The target is L-fucose mutarotase from Pseudomonas: MTAQRHCLALDLKDDPALIAEYEALHRQIWPQISQHLLDNGVLDMQIWRLGTRLFMVMDTACGFDPEAFARVAASDPHVQAWEALMWRFQQPTPWTARHQKWTPMAQIFSLHAPHTGATGEARAL

The starting design is an 81-residue minibinder: GAIKFTDIQIANMLSLARLLEKEGFDSSLYDEIKKYADEGIPDELFMRFAEAIFKLAKKEAAAAGDGETLEELRKRYSYAQ

Predicted complex (target, then binder):
């Protein structure tokens, strides 16, 4: 089974000083956060910004379970503090559901066979 | 134990410690973090810093009318970012 790729969106509050602080924090995140991600099936993560829109590409081990991941995060005060700090800078997108933060994006094209992590084997369209 | 943070990580922590002081939280954090920056931040000191950060986030969310949203998000999938 191959790694799963997740693409997600989130917004930043439209305040240049807050955006700069968010980026400064992400130059080198707390090592407890890096370790948490690596210990719990996140193989790689990139966050990109265009204006107030963030785009995350996250690669996970096969069998990655977002609910199990959330339960581990809830038991770690370092992760809880970091998450709460992030809310200072972040806001939902216009399409983010009440119960979401990072919002999954639908893949609308793939040059090669579609990513199989979310739907199993799928045909290219 | 203790963790040696990079210069960038320390600079970010000191900036947050100043913000915490201005907002009325634990005014000793800046000096203590600066004191241990070269030899390593003791785990207990980092936990005090993290707790103050959490309190600030709750205060700011409440002031913005987002207090319920922050509590709901703590129970949900956030991907630690």
């Amino acid at each position: 089974m191959t790694a799963q790729r997740h693409c997600l969106a989130l917004d930043l509050k439209d305040d240049p000083a807050l955006i700069a602080e968010y980026e400064a924090l992400h130059r080198q995140i707390w090592p407890q956060i890096s370790q948490h991600l690596l210990d719990n099936g996140v193989l790689d993560m990139q966050i990109w910004r265009l204006g107030t829109r963030l785009f995350m590409v996250m690669d996970t081990a096969c069998g990655f379970d977002p609910e199990a991941f959330a339960r581990v995060a809830a038991s770690d005060p370092h992760v809880q503090a970091w998450e709460a700090l992030m809310w200072r800078f972040q806001q939902p997108t216009p399409w983010t559901a009440r119960h979401q933060k990072w919002t999954p994006m639908a893949q609308i094209f793939s040059l090669h066979a579609p990513h199989t992590g979310a739907t199993g084997e799928a045909r290219a369209l | 134990g203790a963790i040696k943070f990079t210069d960038i990580q320390i600079a970010n922590m000191l900036s947050l410690a100043r913000l915490l002081e201005k907002e009325g939280f634990d005014s000793s954090l800046y000096d203590e973090i600066k004191k241990y920056a070269d030899e390593g931040i003791p785990d207990e000191l980092f936990m005090r810093f993290a707790e103050a950060i959490f309190k600030l986030a709750k205060k700011e969310a409440a002031a913005a009318g987002d207090g319920e949203t922050l509590e709901e998000l703590r129970k949900r999938y956030s991907y630690a970012q």

All structures and binding outcomes here are computed predictions, with no experimental measurement behind them.

Q: Glu39, in the binder's second helix, makes no lasting contact with the target. Does Glu39Lys make the predicted association less stable?

A: No, stability is about the same. Lys39 also stays clear of the target, which probably explains why reversing the charge matters so little. The starting design remains the incumbent, the design to beat.

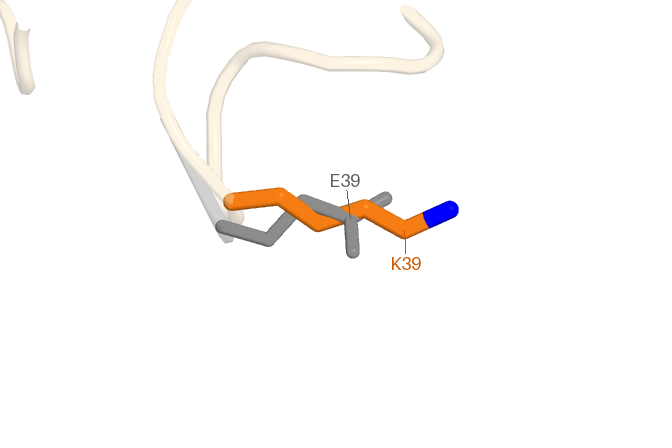
Glu39Lys, with the old side chain gray and the new one orange; target residues, blue in close-ups, are too distant to appear here. Dashes in these pictures mark polar contacts in a single prediction; a bond that most other predictions lack is treated as absent in the text.

Q: Leu19, in the binder's first helix, grazes target Arg88. Is Leu19Lys good or bad for predicted binding?

A: Bad, and the mutation is dropped. Lys19 lies against Arg88, bringing positive charges together, so repulsion is the likely cost.

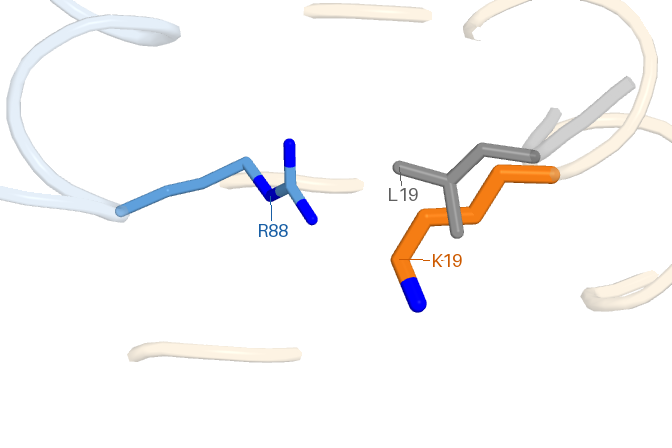
Leu19Lys beside target Arg88.

Q: Ala80, in the binder's C-terminal tail, hydrogen-bonds through its backbone to target Trp82 and Glu83. Which tag fits the prediction for Ala80Ile: better, worse or tie?

A: Tie. Ile80 loses those bonds and only brushes target Trp82, Glu83 and Trp102, while binder Ile53 picks up target Ala81. Small gains and losses may cancel. Ala80 stays.

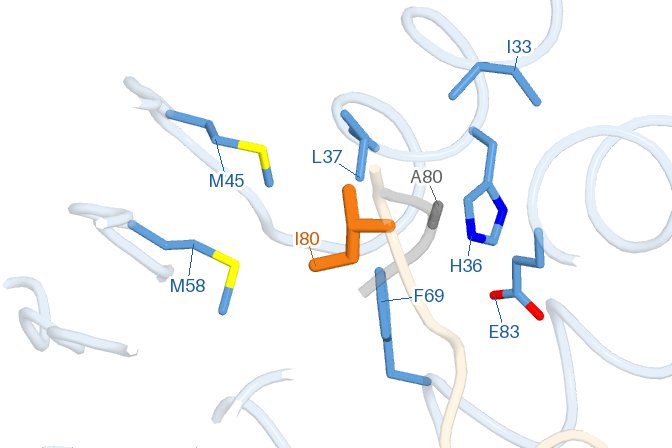
Ala80Ile among target residues including Ile33, His36, Met45, Phe69 and Glu83.

Q: Binder Ile3, in the N-terminal loop, rests on target Gln32, and Leu16, in the first helix, on target Leu85. Is a candidate with Ile3Val and Leu16Ile predicted to bind better than, worse than or the same as the incumbent?

A: Better, and it becomes the incumbent. Val3 just reaches target Pro31, and Ile16 keeps the Leu85 contact. Binder Ile53 and Phe54 gain contacts with target Trp30 and Gln80, respectively, and the binder's Gln81 backbone bonds to target Tyr22, though binder Glu60 stops packing against target Arg88. The beta-branched side chains may seat the binder a little differently, but this candidate cannot separate their effects.

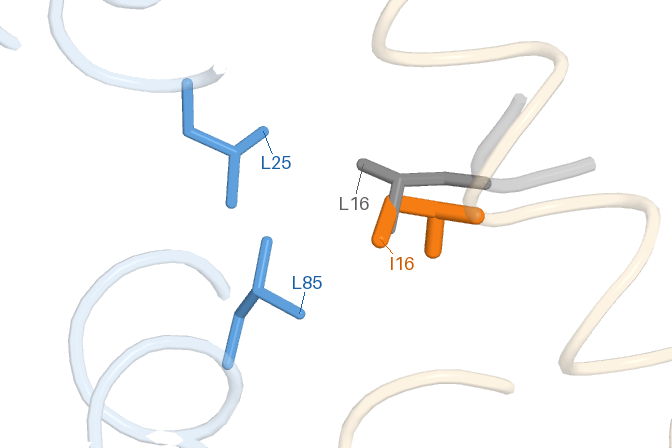
Leu16Ile with target Leu25 and Leu85.

Q: Binder Ile16 now forms a hydrophobic contact with target Leu85. Is the Ile16Glu candidate expected to bind less or more avidly than the incumbent?

A: Far less avidly, so Ile16 stays. Glu16 still touches Leu85 and even forms a salt bridge with target Arg88, but it also approaches the negative charge of target Glu21. That repulsion, plus the cost of stripping water from a carboxylate beside a leucine, probably outweighs the bridge.

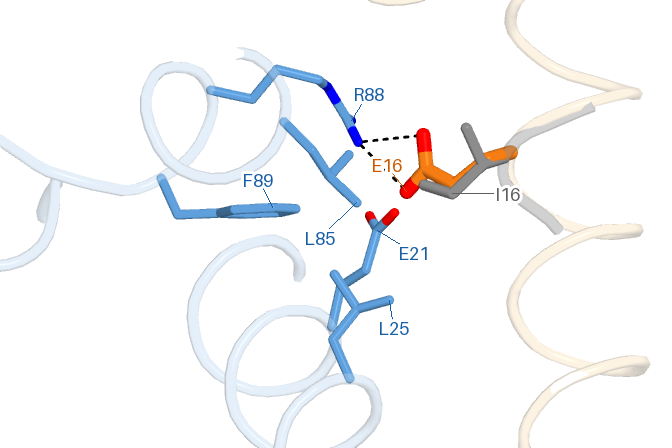
Ile16Glu with target Glu21, Leu25, Leu85, Arg88 and Phe89.

Q: Glu72, in the binder's fourth helix, has only a glancing contact with target Arg98. Does Glu72Ser make the modelled complex less stable?

A: No, stability hardly changes. Ser72 has no persistent partner on the target, suggesting that the glancing contact contributes little. The incumbent keeps Glu72.

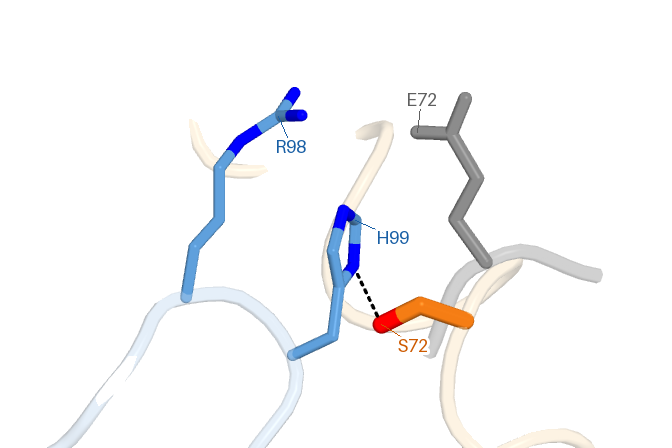
Glu72Ser near target Arg98 and His99.

Q: Arg76, in the binder's tail, lies against target Trp87 and hydrogen-bonds to the backbone of target Arg98, close to that residue's positive charge. Is Arg76Ser good or bad for computed binding?

A: Neither. Ser76 gives up those contacts and merely skims target Ala70, while binder Thr69 comes to rest on Trp87. Relief from repulsion may offset what is lost. Arg76 is retained.

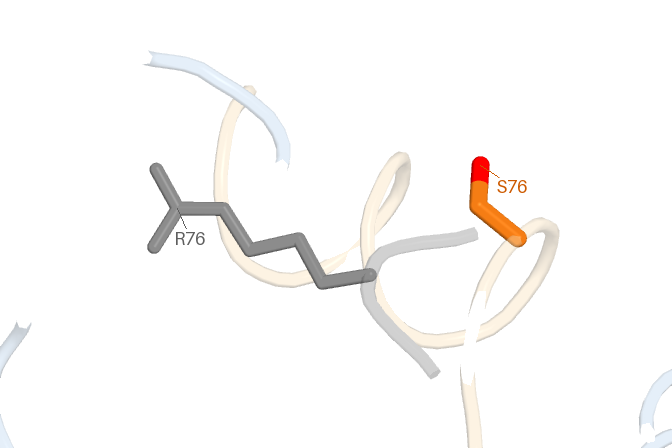
Arg76Ser, with the old binder laid onto the new pose and no target residue near enough to draw.

Q: Binder Val3 lightly touches target Pro31, as binder Glu72 does target Arg98. How should the prediction for Val3Ala with Glu72Asp be tagged: better, worse or tie?

A: Worse, by a wide margin, and neither mutation is kept. Both shortened side chains lose steady contact with the target, and binder Gln81 loses its backbone bond to target Tyr22. These modest changes do not explain so large a drop. The tolerance of serine at 72 casts some suspicion on Ala3, but aspartate, a poor helix former, could carry its own cost.

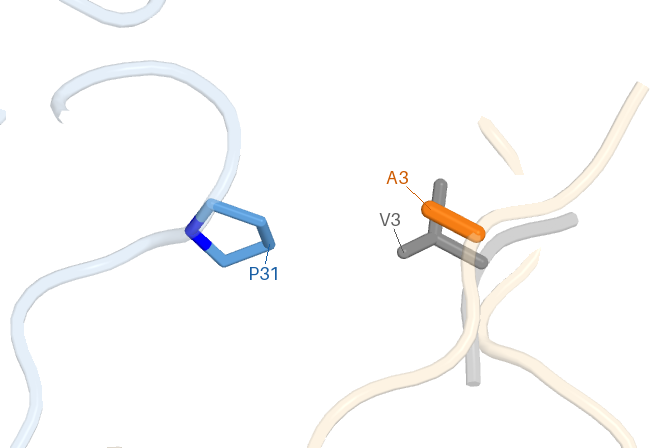
Val3Ala beside target Pro31.

Q: Ala57, in the binder's third helix, sits against target Ala84. Is Ala57Glu better, worse or the same for predicted binding?

A: Worse, so Ala57 stays. Glu57 still meets Ala84 but gains no salt bridge. A spot where methyl groups meet probably has little room for a longer side chain and little to offer a charge.

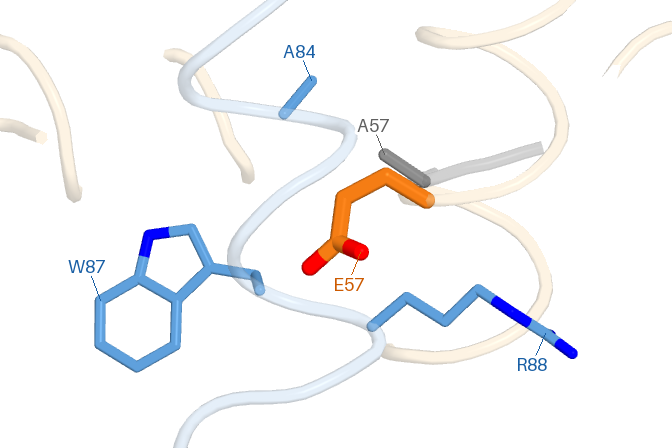
Ala57Glu with target Ala84, Trp87 and Arg88.

Q: In the incumbent, binder Ala80 makes only faint contact with target Glu83. Is the Ala80Trp candidate predicted to bind less or more avidly?

A: About equally avidly. Trp80 packs against target Leu8 and Trp102, but binder Arg74, Arg76 and Tyr79 lose their packing with target Gln80, Trp87 and Met58, respectively. The tail seems to accommodate the large ring by trading contacts, and the mutation is not kept.

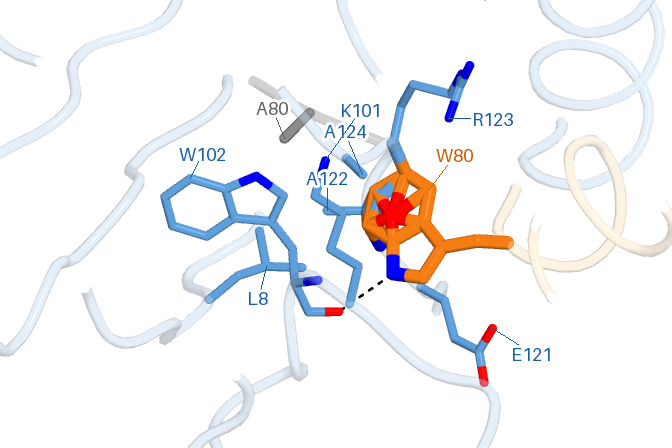
Ala80Trp, with the old binder laid onto the new pose, near target residues including Leu8, Lys101 and Trp102.

Q: Asn12, in the binder's first helix, hydrogen-bonds to the backbone of target Ala24 and touches target Leu25. Does Asn12Gln make the predicted association less stable?

A: Yes, much less stable, and Asn12 stays. Gln12 keeps the Leu25 contact but loses the hydrogen bond, and binder Arg76 comes off target Trp87. The extra methylene probably carries the amide past its partner without giving it a new polar interaction in exchange.

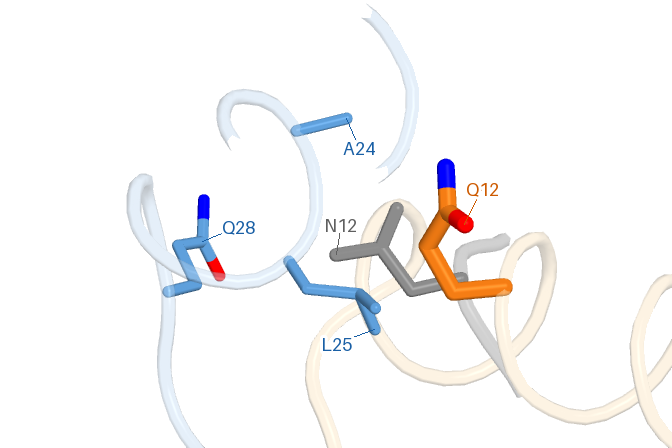
Asn12Gln with target Ala24, Leu25 and Gln28.

Q: Leu73, in the binder's fourth helix, leans on target Trp87. Is Leu73Arg good or bad for modelled binding?

A: Very good, and this candidate becomes the incumbent. Arg73 still lies on Trp87. Binder Glu60 regains its packing with target Arg88, and binder Arg76 adds a hydrogen bond to the target's Ala97 backbone and packing against target Arg98. Arginine can offer an indole ring a cation–π interaction while tolerating water better than leucine, which may account for part of the large gain.

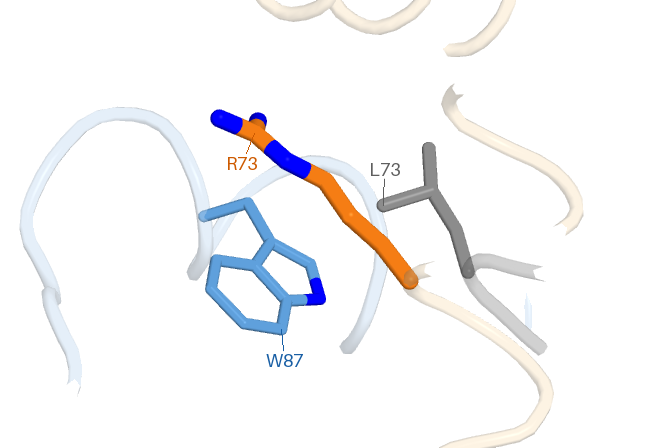
Leu73Arg beside target Trp87.

Q: In the binder's tail, Tyr77 touches target Pro66 and pairs backbone to backbone with target His99 and Lys101, while Tyr79 rests on target Leu8. Which predicted tag goes to Tyr77Glu with Tyr79Val: better, worse or tie?

A: Tie, so both tyrosines stay. Glu77 loses Pro66 but preserves the backbone pairing, and Val79 settles against target Met56 and Met58. The tail's hold may rest largely on its backbone, with some freedom in hydrophobic packing, although opposing effects of the two mutations could also cancel.

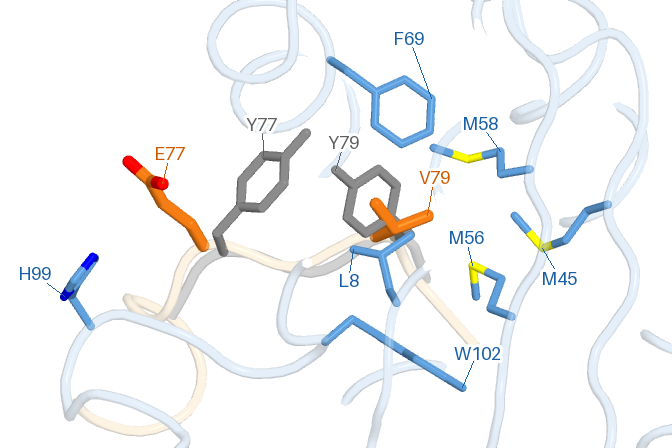
Tyr77Glu and Tyr79Val with target residues including Leu8, Met56, Met58, His99 and Trp102.

Q: On the binder's third helix, Phe46 contacts target Trp30 and His78, and Phe54 covers target Gln80, Ala81 and Ala84. Is a candidate with Phe46Ala and Phe54Gln expected to bind less or more avidly than the incumbent?

A: Far less avidly, and it is set aside. The binder cannot be placed reliably on the target, so its new contacts are unknown. Removing one aromatic ring and exchanging the other for a polar amide probably dismantles a central hydrophobic patch, though the share due to each mutation is unresolved.

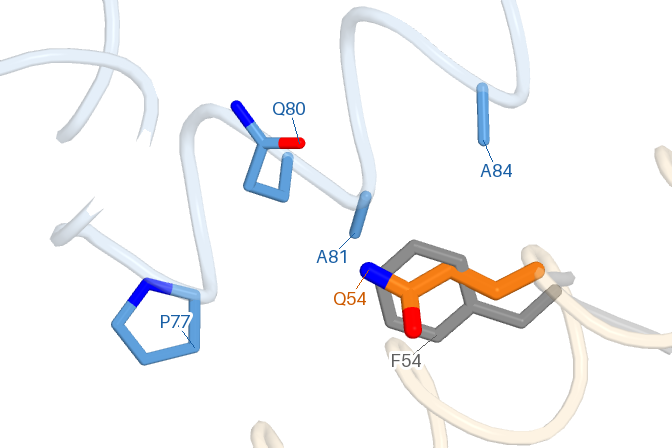
Phe54Gln with target Pro77, Gln80, Ala81 and Ala84.

Q: Binder Val3 sits at the edge of contact with target Pro31. Is Val3Ile, which restores the starting residue, better, worse or the same for predicted binding?

A: The same, and Val3 stays. Ile3 returns to target Gln32, and the binder's tail adds contacts with target Lys101 and Glu83, without clear benefit. Valine and isoleucine appear interchangeable here, which suggests that Leu16Ile drives the earlier paired gain, although the background now includes Arg73.

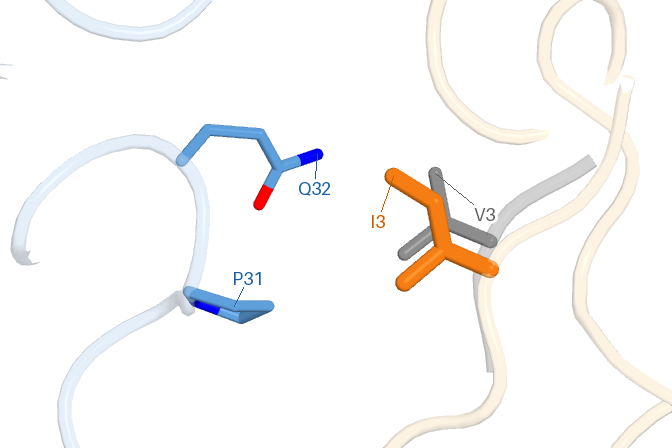
Val3Ile with target Pro31 and Gln32.

Q: Binder Tyr77 lays its ring against target Pro66 while its backbone bonds to target His99 and Lys101. Does Tyr77Arg make the computed association less stable?

A: No, it becomes more stable, and this candidate takes over as incumbent. Arg77 preserves those contacts and adds a salt bridge to target Glu67. Binder Arg76 and Ser78 also gain packing with target Lys101, and binder Tyr79 with target Phe64. The likely advantage is a complementary charge on a chain long enough to maintain the packing.

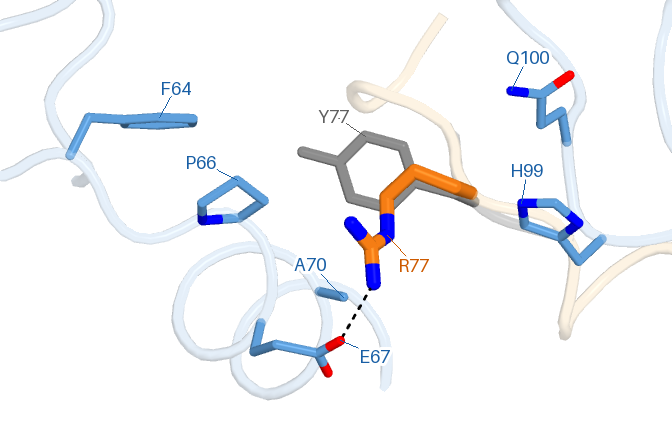
Tyr77Arg with target residues including Phe64, Pro66, Glu67 and His99.

Q: Ile8, in the binder's first helix, touches target Arg27 and Gln28, and binder Arg73 lies on target Trp87. Is Ile8Thr with Arg73Trp good or bad for predicted binding?

A: Very bad, and both mutations are dropped. Thr8 keeps the same partners, and Trp73 spreads across target Trp87, Gln90, Gln91, Pro92 and Lys101, while binder Arg76 loses Trp87. Wider contact need not be more favorable. The cost may come from replacing the cation at 73 with a bulky ring, from reducing hydrophobic surface at 8, or from both.

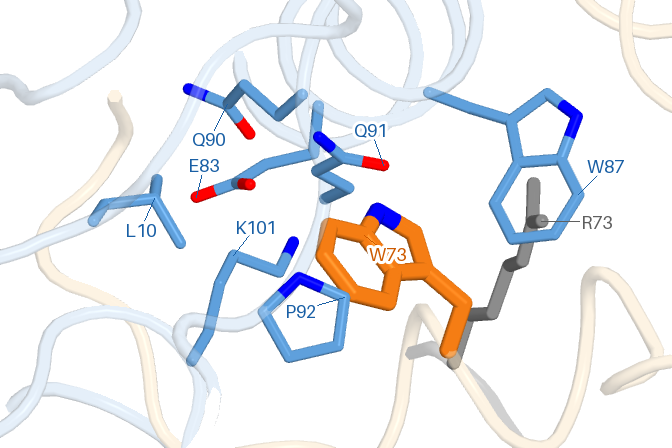
Arg73Trp among target residues including Trp87, Gln90, Gln91, Pro92 and Lys101.

Q: Binder Asn12 bonds to the target's Ala24 backbone and touches its Leu25, while binder Glu72 now forms a salt bridge with target Arg98. Is a candidate with Asn12Arg and Glu72Gln predicted to bind less or more avidly than the incumbent?

A: About equally avidly, so neither mutation is kept. Arg12 loses the hydrogen bond but packs along Ala24 and Leu25 and forms a salt bridge with target Glu21. Gln72 loses touch with the target. The new bridge may supply the compensation that glutamine at 12 lacks, though Arg12 is not tested alone.

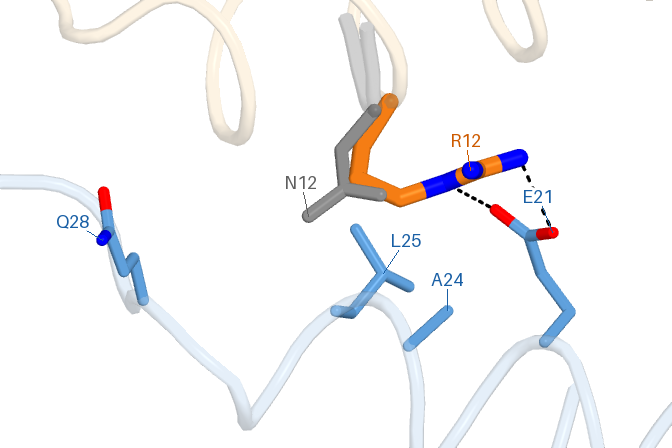
Asn12Arg with target Glu21, Ala24, Leu25 and Gln28.

The best design overall carries Ile3Val, Leu16Ile, Leu73Arg and Tyr77Arg. It has a confidently modelled interface and is predicted to bind far better than the start.

Its sequence is: GAVKFTDIQIANMLSIARLLEKEGFDSSLYDEIKKYADEGIPDELFMRFAEAIFKLAKKEAAAAGDGETLEERRKRRSYAQ

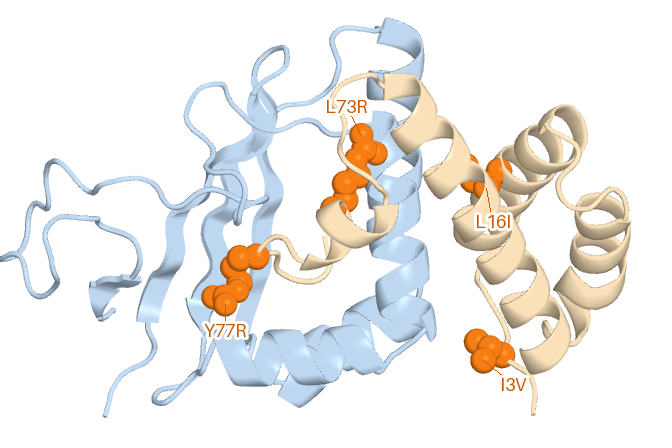
The final complex, with the target pale blue, the binder pale orange and the side chains that differ from the start as orange spheres.

Q: What does this target want from a binder?

A: The predictions favor a hydrophobic face against target Trp30, Ala81, Ala84 and Leu85, supplied by binder Ile16, Phe46, Ile53, Phe54 and a small Ala57. Around it they favor polar side chains with definite partners: binder Arg73 on target Trp87, binder Arg77 beside target Glu67, and at binder position 12 an asparagine reaching the target's Ala24 backbone, or perhaps an arginine reaching its Glu21. The tail pairs with the backbone of target His99 and Lys101, and there is latitude at binder positions 76, 79 and 80, as at the distant 39.

The predictions disfavor glutamate at binder positions 16 and 57, lysine at 19 next to target Arg88, and glutamine at 12. They also weigh heavily against the pairs Phe46Ala with Phe54Gln, Val3Ala with Glu72Asp, and Ile8Thr with Arg73Trp. An added salt bridge or a broader contact appears to help only when the side chain also suits its other neighbors.